Mutations in a nanobody designed against a Desulfosarcina DUF4375 protein

The target is a DUF4375 domain-containing protein from Desulfosarcina, possibly a single domain of it, with this sequence: MSDTENTDNDVPRAGEQLFQFAIDRGDMNTILDRLPFDVPEKRVALEYEIQILRIISVGWAIAFFLGDSALKAPLGQQFWEHVRAFSETLSSSASLTVGTDIDYFDILKQRLDYYVAALDSAEGIDQPALAIGPAFAGVCGDRDDACTILAGSKMFVHTIDAVREYLGPAVTVEG

The site is mostly helical, with a short loop. The binder is a nanobody that starts from this sequence: QVQLQESGGGLVQPGGSLRLSCAASGTNSNSAYQGWYRQAPGKERELVASIFFNILKSYAESVEGRFTISRDNVKNTLYLQMNSLKPEDTAMYYCRDYISRSWGQGTQVTVSS

The two are predicted to dock like this:
């Protein structure tokens, strides 16, 4: 008798929940607070770039873990549509505050190409976190800084693990 | 595995247009994370355009405004519409699937008077 069990398996709700996870700042604060960064003015730039990395990591995990699932395209589209709307809000707020046009979505596109290239490298194929950490440090201007590398790697790994758990039964294991 | 097959290349005059296609088949062929690359003789392969979930589309500066990337999810086919072609666009063009890590065989585009 459970015709309603349940479950409200609906793609728009899942896309919104993944989006809310992508923009949540808790993990970012935990990671950045626990590393011995000693230049306070770099914190704002680190928060900016690690937030972008988290959004991109959620999107990549959707594409990677859903395999041939019929959910992949509609879920990814819902997720990125939420990101696009969010980006428009951020760009509008920045324009009103600083008086210059900032296109956050264009920055996301540039960073997505950049991180996908890192994941597509020989090292990224074998050990994705080891490619992402240095890539993150590169966009932060601290290419060889161990704390910055570790922050990027930690954010990527924590994010893709959480998305995999959230997707649960829909995950397709690649051999 | 995923198989990618490009088509639509050819010889065209400067200012002309071509439309490249990349048909995907096989397991995990619905990647949604794809791109077009090109490689001229003696040069490294370079990214021309990328598309992610039909939402994010990016272009190399040299082709911005002239090329358009798109995807037909029903046909599982990636497209590159190339307008206002220039001799420097002459190259072998490849499609890339970022999730399956597959390349197509390439299709030649030659822009010459």
């Amino acid at each position: 008798m459970s015709d309603t069990e349940n479950t409200d398996n609906d793609v728009p709700r899942a896309g919104e929940q993944l989006f809310q996870f992508a923009i949540d700042r808790g993990d970012m604060n935990t990671i950045l607070d626990r590393l011995p960064f000693d230049v306070p003015e770099k914190r704002v730039a680190l928060e900016y770039e690690i937030q972008i990395l988290r959004i991109i990591s959620v999107g990549w995990a959707i594409a990677f873990f859903l395999g041939d699932s019929a959910l992949k395209a509609p879920l990814g589209q819902q997720f990125w549509e939420h990101v696009r709307a969010f980006s428009e809000t951020l760009s509008s707020s920045a324009s009103l505050t600083v008086g210059t046009d900032i296109d956050y979505f264009d920055i996301l596109k540039q960073r997505l190409d950049y991180y996908v290239a890192a994941l597509d490298s020989a090292e990224g194929i074998d050990q994705p976190a080891l490619a992402i950490g240095p890539a993150f440090a590169g966009v932060c201007g601290d290419r060889d800084d161990a704390c910055t590398i570790l922050a990027g790697s930690k954010m990527f790994v924590h994010t893709i693990d959480a998305v995999r758990e959230y997707l649960g039964p829909a995950v397709t294991v690649e051999g | 595995q995923v198989q990618l097959q490009e088509s639509g290349g050819g010889l065209v005059q400067p200012g002309g247009s071509l439309r490249l296609s990349c048909a995907a088949s096989g397991t995990n062929s619905n990647s949604a994370y794809q791109g077009w690359y090109r490689q001229a003789p003696g040069k490294e392969r370079e990214l021309v355009a990328s598309i992610f979930f039909n939402i994010l589309k990016s272009y190399a500066e040299s082709v911005e405004g002239r090329f358009t990337i798109s995807r037909d999810n029903v046909k599982n086919t990636l497209y590159l519409q190339m307008n206002s072609l220039k001799p420097e666009d002459t190259a072998m063009y490849y499609c890339r699937d970022y999730i399956s890590r597959s390349w197509g065989q390439g299709t030649q585009v030659t822009v010459s008077s």

Both chains are numbered sequentially, without an antibody numbering scheme. The target offers nonpolar side chains, including Trp60, Ala63, Trp80, Leu112 and Val116, alongside the charged Asp68, Lys109, Asp113 and Asp120. All structures and outcomes here are computed rather than measured, and may be mistaken.

Mutating binder serine 58 to histidine gives a variant that ranks far worse than the start. This CDR2 serine hydrogen-bonds to target Asp113, and with histidine the nanobody cannot be placed reliably. The ring may be too bulky for the space.

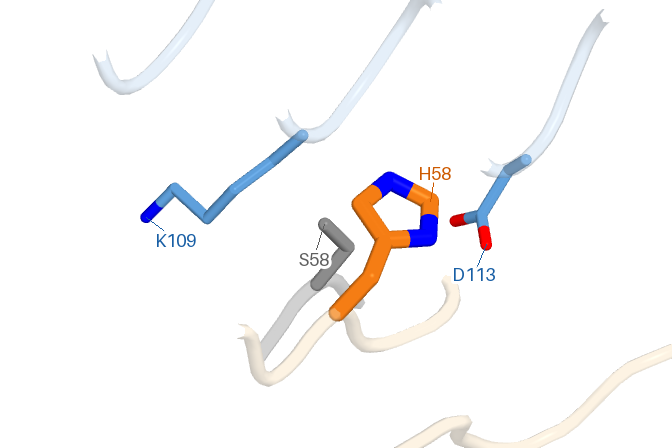
Serine 58 to histidine, with the old side chain gray, the new one orange, and target Lys109 and Asp113 blue. Dashes in these pictures mark polar contacts in a single prediction; the text goes by what most predictions agree on, which may be fewer bonds.

Changing asparagine 30 to lysine in CDR1 leaves the ranking about level, so the starting design stays. Asparagine only grazes the target around Asp68, whereas lysine rests against Asp68 and hydrogen-bonds through its backbone to target Asp68 and Lys72. The added contacts bring no clear predicted benefit.

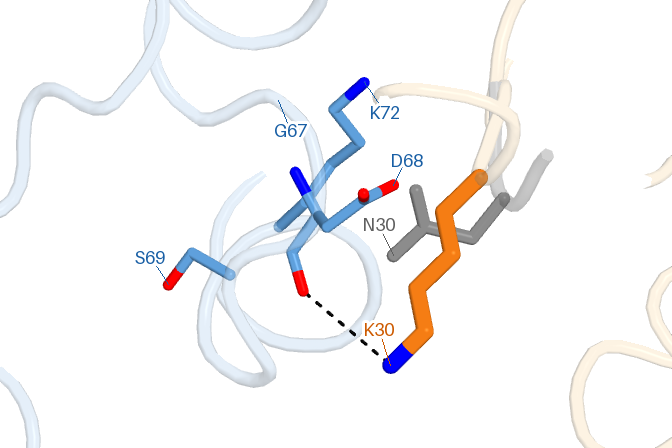
Asparagine 30 to lysine, beside target Gly67, Asp68, Ser69 and Lys72.

A variant pairing serine 31 to isoleucine with isoleucine 99 to leucine comes out far behind in the prediction. Beforehand, Ser31 in CDR1 lightly touches target Ala63 and Lys72, and Ile99 in CDR3 lies against target Trp60, Ala63 and Phe64. The variant has no dependable modelled complex, and neither mutation can be blamed alone.

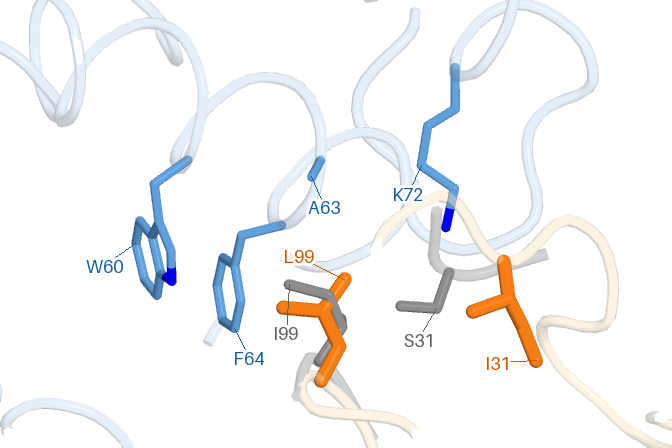
Serine 31 to isoleucine and isoleucine 99 to leucine, with target Trp60, Ala63, Phe64 and Lys72.

Together, glutamine 34 to leucine and lysine 57 to isoleucine rank better, and both are carried forward. Position 34 in CDR1 has no persistent target contact before or after, and position 57 in CDR2 keeps its backbone hydrogen bond to target Lys109. Nearby, binder Phe52 gains contact with target Gly59 and Ala63, while binder Tyr33 trades its interactions with target Gly59 and Trp60 for packing against Leu112. The benefit may be indirect and cannot be assigned to either mutation.

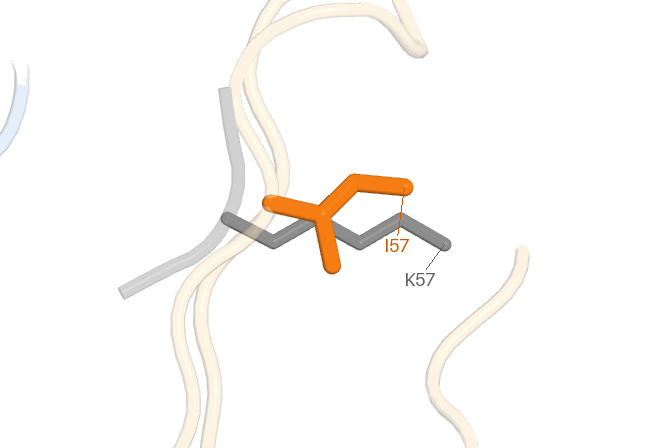
Lysine 57 to isoleucine, with no target residue near enough to be drawn.

Serine 31 to glycine, combined with phenylalanine 53 to isoleucine, scores far below the best design so far. Ser31 merely brushes target Lys72, but the CDR2 ring of Phe53 nestles among target Ile62, Ala63, Lys72, Ala73, Gly76 and Trp80. The variant's placement is uncertain. Losing that ring is a plausible cause, though glycine could also loosen CDR1.

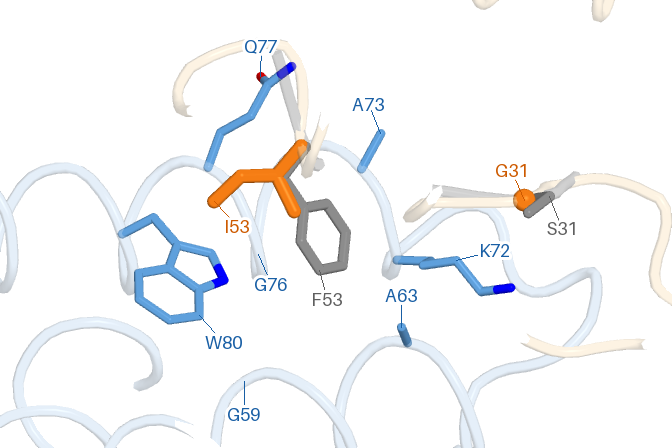
Serine 31 to glycine and phenylalanine 53 to isoleucine, overlaid on the earlier design's pose near target Ala63, Lys72, Gly76 and Trp80.

With tyrosine 33 to phenylalanine in CDR1, the nanobody is a far poorer predicted binder. The tyrosine touches target Leu112 and Val116 and, in this comparison, hydrogen-bonds to Asp113. Removing just its hydroxyl leaves no convincing binding arrangement, which suggests that this polar group helps position the nanobody.

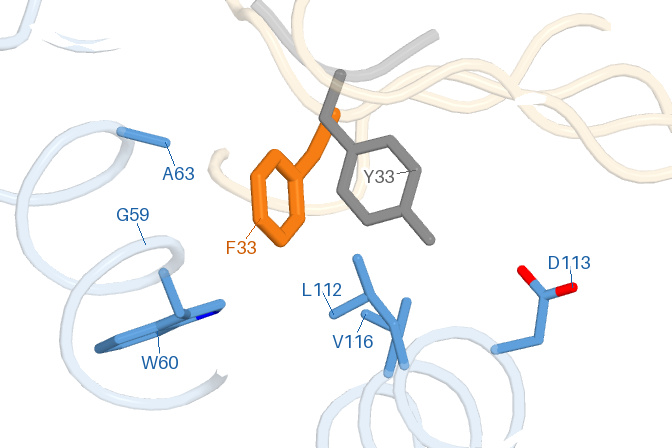
Tyrosine 33 to phenylalanine, among target Gly59, Trp60, Leu112, Asp113 and Val116.

The mutation of asparagine 30 to aspartate ranks far worse. Backbone hydrogen bonds to target Asp68 and Lys72 persist, but the bond to the backbone of target Ser69 disappears. Aspartate lacks the amide's hydrogen-bond donor and brings negative charge near Asp68. Since lysine is tolerated here without the Ser69 bond, repulsion seems the likelier explanation.

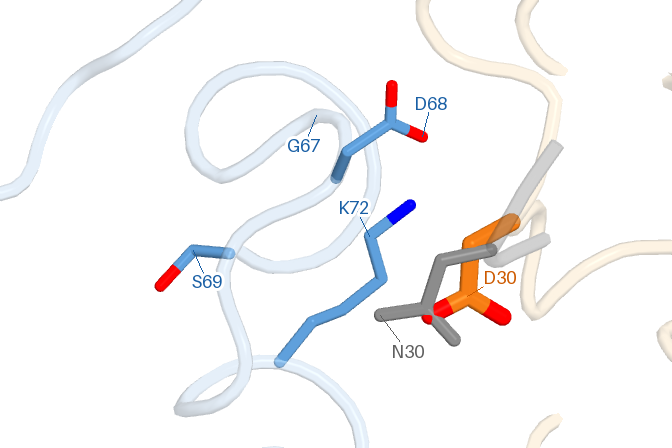
Asparagine 30 to aspartate, beside target Gly67, Asp68, Ser69 and Lys72.

Changing arginine 101 to tyrosine in CDR3 puts the variant behind in the prediction. Arginine forms a salt bridge with target Asp120, hydrogen-bonds to the backbone of Leu119 and touches Ile125. Tyrosine lies against all three but makes neither polar interaction, so packing alone appears an incomplete substitute.

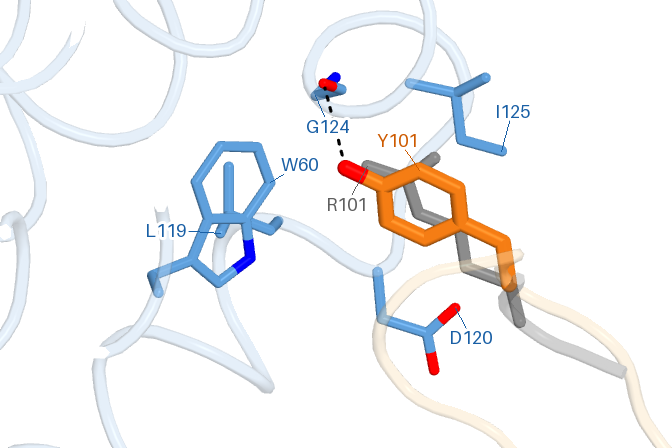
Arginine 101 to tyrosine, with target Leu119, Asp120 and Ile125.

The variant carrying phenylalanine 52 to leucine scores far below the best design so far. This CDR2 ring contacts target Gly59, Ala63, Trp80 and Leu112, and without it the prediction settles on no trustworthy complex. A smaller, branched side chain probably cannot span the same surface.

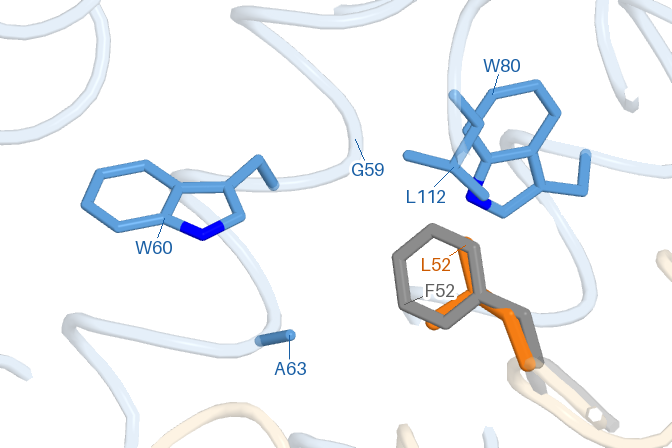
Phenylalanine 52 to leucine, among target Gly59, Ala63, Trp80 and Leu112.

Mutating isoleucine 55 to valine in CDR2 gives a better predicted binder, which becomes the best design so far. Both residues contact target Trp80 and Glu81. Valine also meets target Gln77, and a hydrogen bond from its backbone to Arg84 replaces packing against that residue. The shorter side chain may let the loop sit closer to the helix.

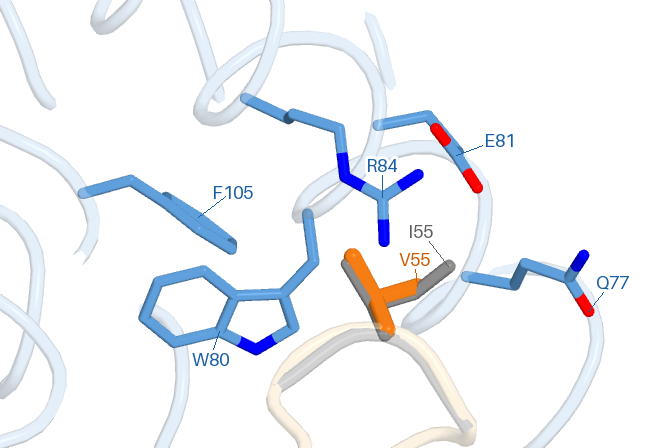
Isoleucine 55 to valine, with target Gln77, Trp80, Glu81 and Arg84.

At the same position, valine 55 to leucine ranks far worse. Leucine keeps the contacts with target Gln77, Trp80 and Glu81 but loses the hydrogen bond to Arg84, and binder Asn30 loses its bond to target Ser69. All three residues tried here are hydrophobic, so size and branching probably make the difference.

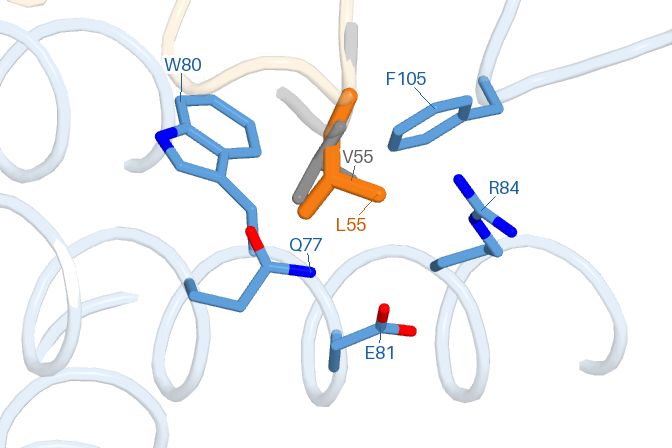
Valine 55 to leucine, with target Gln77, Trp80, Glu81 and Arg84.

Serine 58 to alanine comes out behind in the prediction. In the best design so far, this serine only skims target Lys109, and alanine makes no lasting contact. These contacts do not explain the drop, although the starting design's hydrogen bond to target Asp113 suggests a use for the hydroxyl.

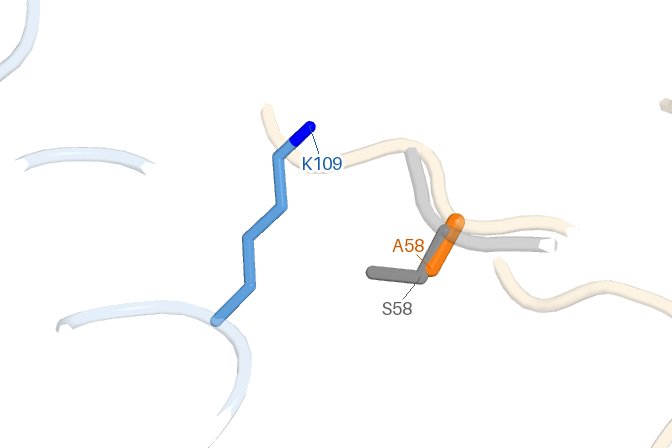
Serine 58 to alanine, near target Lys109.

Changing tyrosine 33 to methionine yields a far poorer predicted binder. Methionine keeps contact with target Leu112 and reaches Trp60 and Ala63, but leaves Val116. Binder Phe52 meanwhile loses contact with target Gly59, Ala63 and Trp80. Like phenylalanine, methionine lacks a hydroxyl, and its flexible chain may also support the neighbouring ring less well.

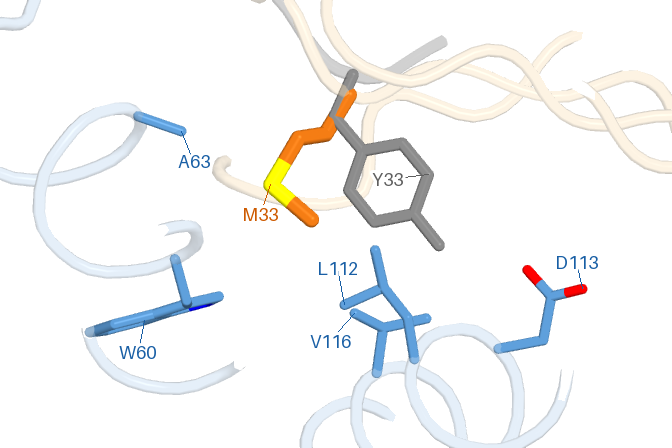
Tyrosine 33 to methionine, among target Trp60, Ala63, Leu112 and Val116.

The variant carrying phenylalanine 52 to tyrosine scores far above the best design so far and replaces it. The ring keeps target Leu112, leaves Gly59, Ala63 and Trp80 for Val116, and gains a hydrogen bond to Asp113. Binder Tyr33 regains its hydrogen bonds to the backbone of target Gly59 and Trp60. Giving both tyrosines polar partners plausibly outweighs the losses, which include the salt bridge from binder Arg101 to target Asp120.

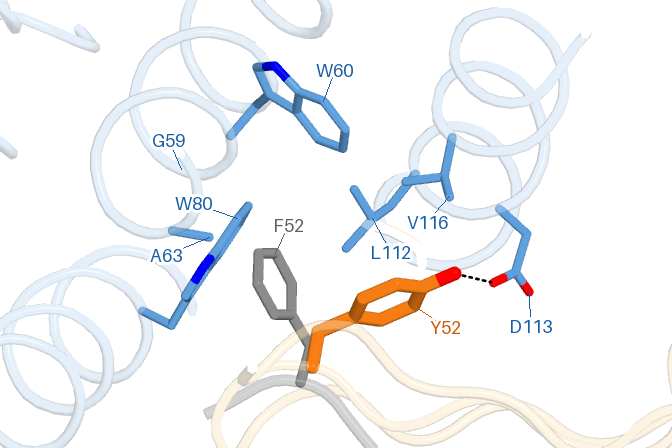
Phenylalanine 52 to tyrosine, with target Gly59, Trp60, Leu112, Asp113 and Val116.

Combining tyrosine 52 to phenylalanine with isoleucine 99 to proline ranks worse. Position 52 loses its bond to target Asp113 and returns toward Gly59 and Trp80, while binder Tyr33 again loses its bonds to the target backbone. Proline retains target Phe64 but gives up Trp60 and Ala63. The preceding variant suggests that the missing hydroxyl contributes, but proline's own effect is not isolated.

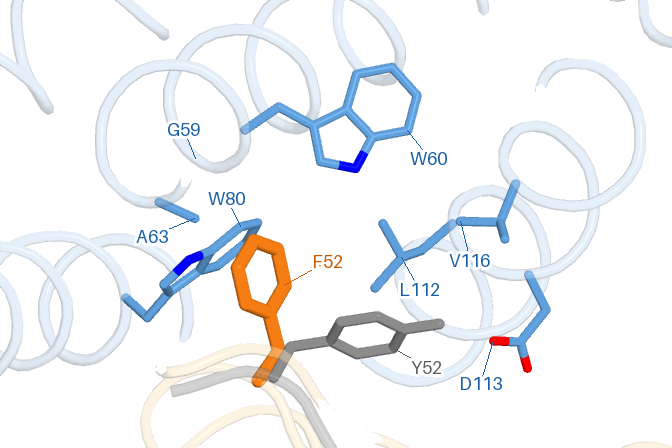
Tyrosine 52 to phenylalanine, with target Gly59, Trp60, Trp80, Leu112 and Asp113.

The best design overall carries glutamine 34 to leucine, phenylalanine 52 to tyrosine, isoleucine 55 to valine and lysine 57 to isoleucine. It ranks far better than the start and has a confidently predicted interface. Its sequence is: QVQLQESGGGLVQPGGSLRLSCAASGTNSNSAYLGWYRQAPGKERELVASIYFNVLISYAESVEGRFTISRDNVKNTLYLQMNSLKPEDTAMYYCRDYISRSWGQGTQVTVSS

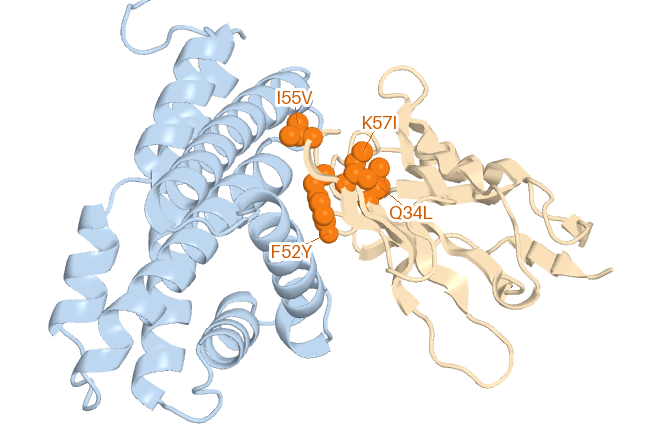
The final complex, with the target pale blue, the binder pale orange and side chains that differ from the start as orange spheres.

Against this target, the predictions favor tyrosines at binder positions 33 and 52, where the rings cover nonpolar surface while hydrogen-bonding to the target backbone and Asp113, respectively. They prefer compact valine at 55 beside target Trp80, small polar serine at 58, and arginine at 101 near target Leu119 and Asp120. Binder Leu34 and Ile57 are favored as a pair. Binder Phe53, Leu56 and Ile99 supply further hydrophobic packing, and Arg96 pairs with target Asp120, though none is mutated alone. The predictions disfavor negative charge at 30 beside target Asp68, removal of either tyrosine's hydroxyl, leucine at 52 or 55, histidine or alanine at 58, and exchanging the polar contacts at 101 for packing alone.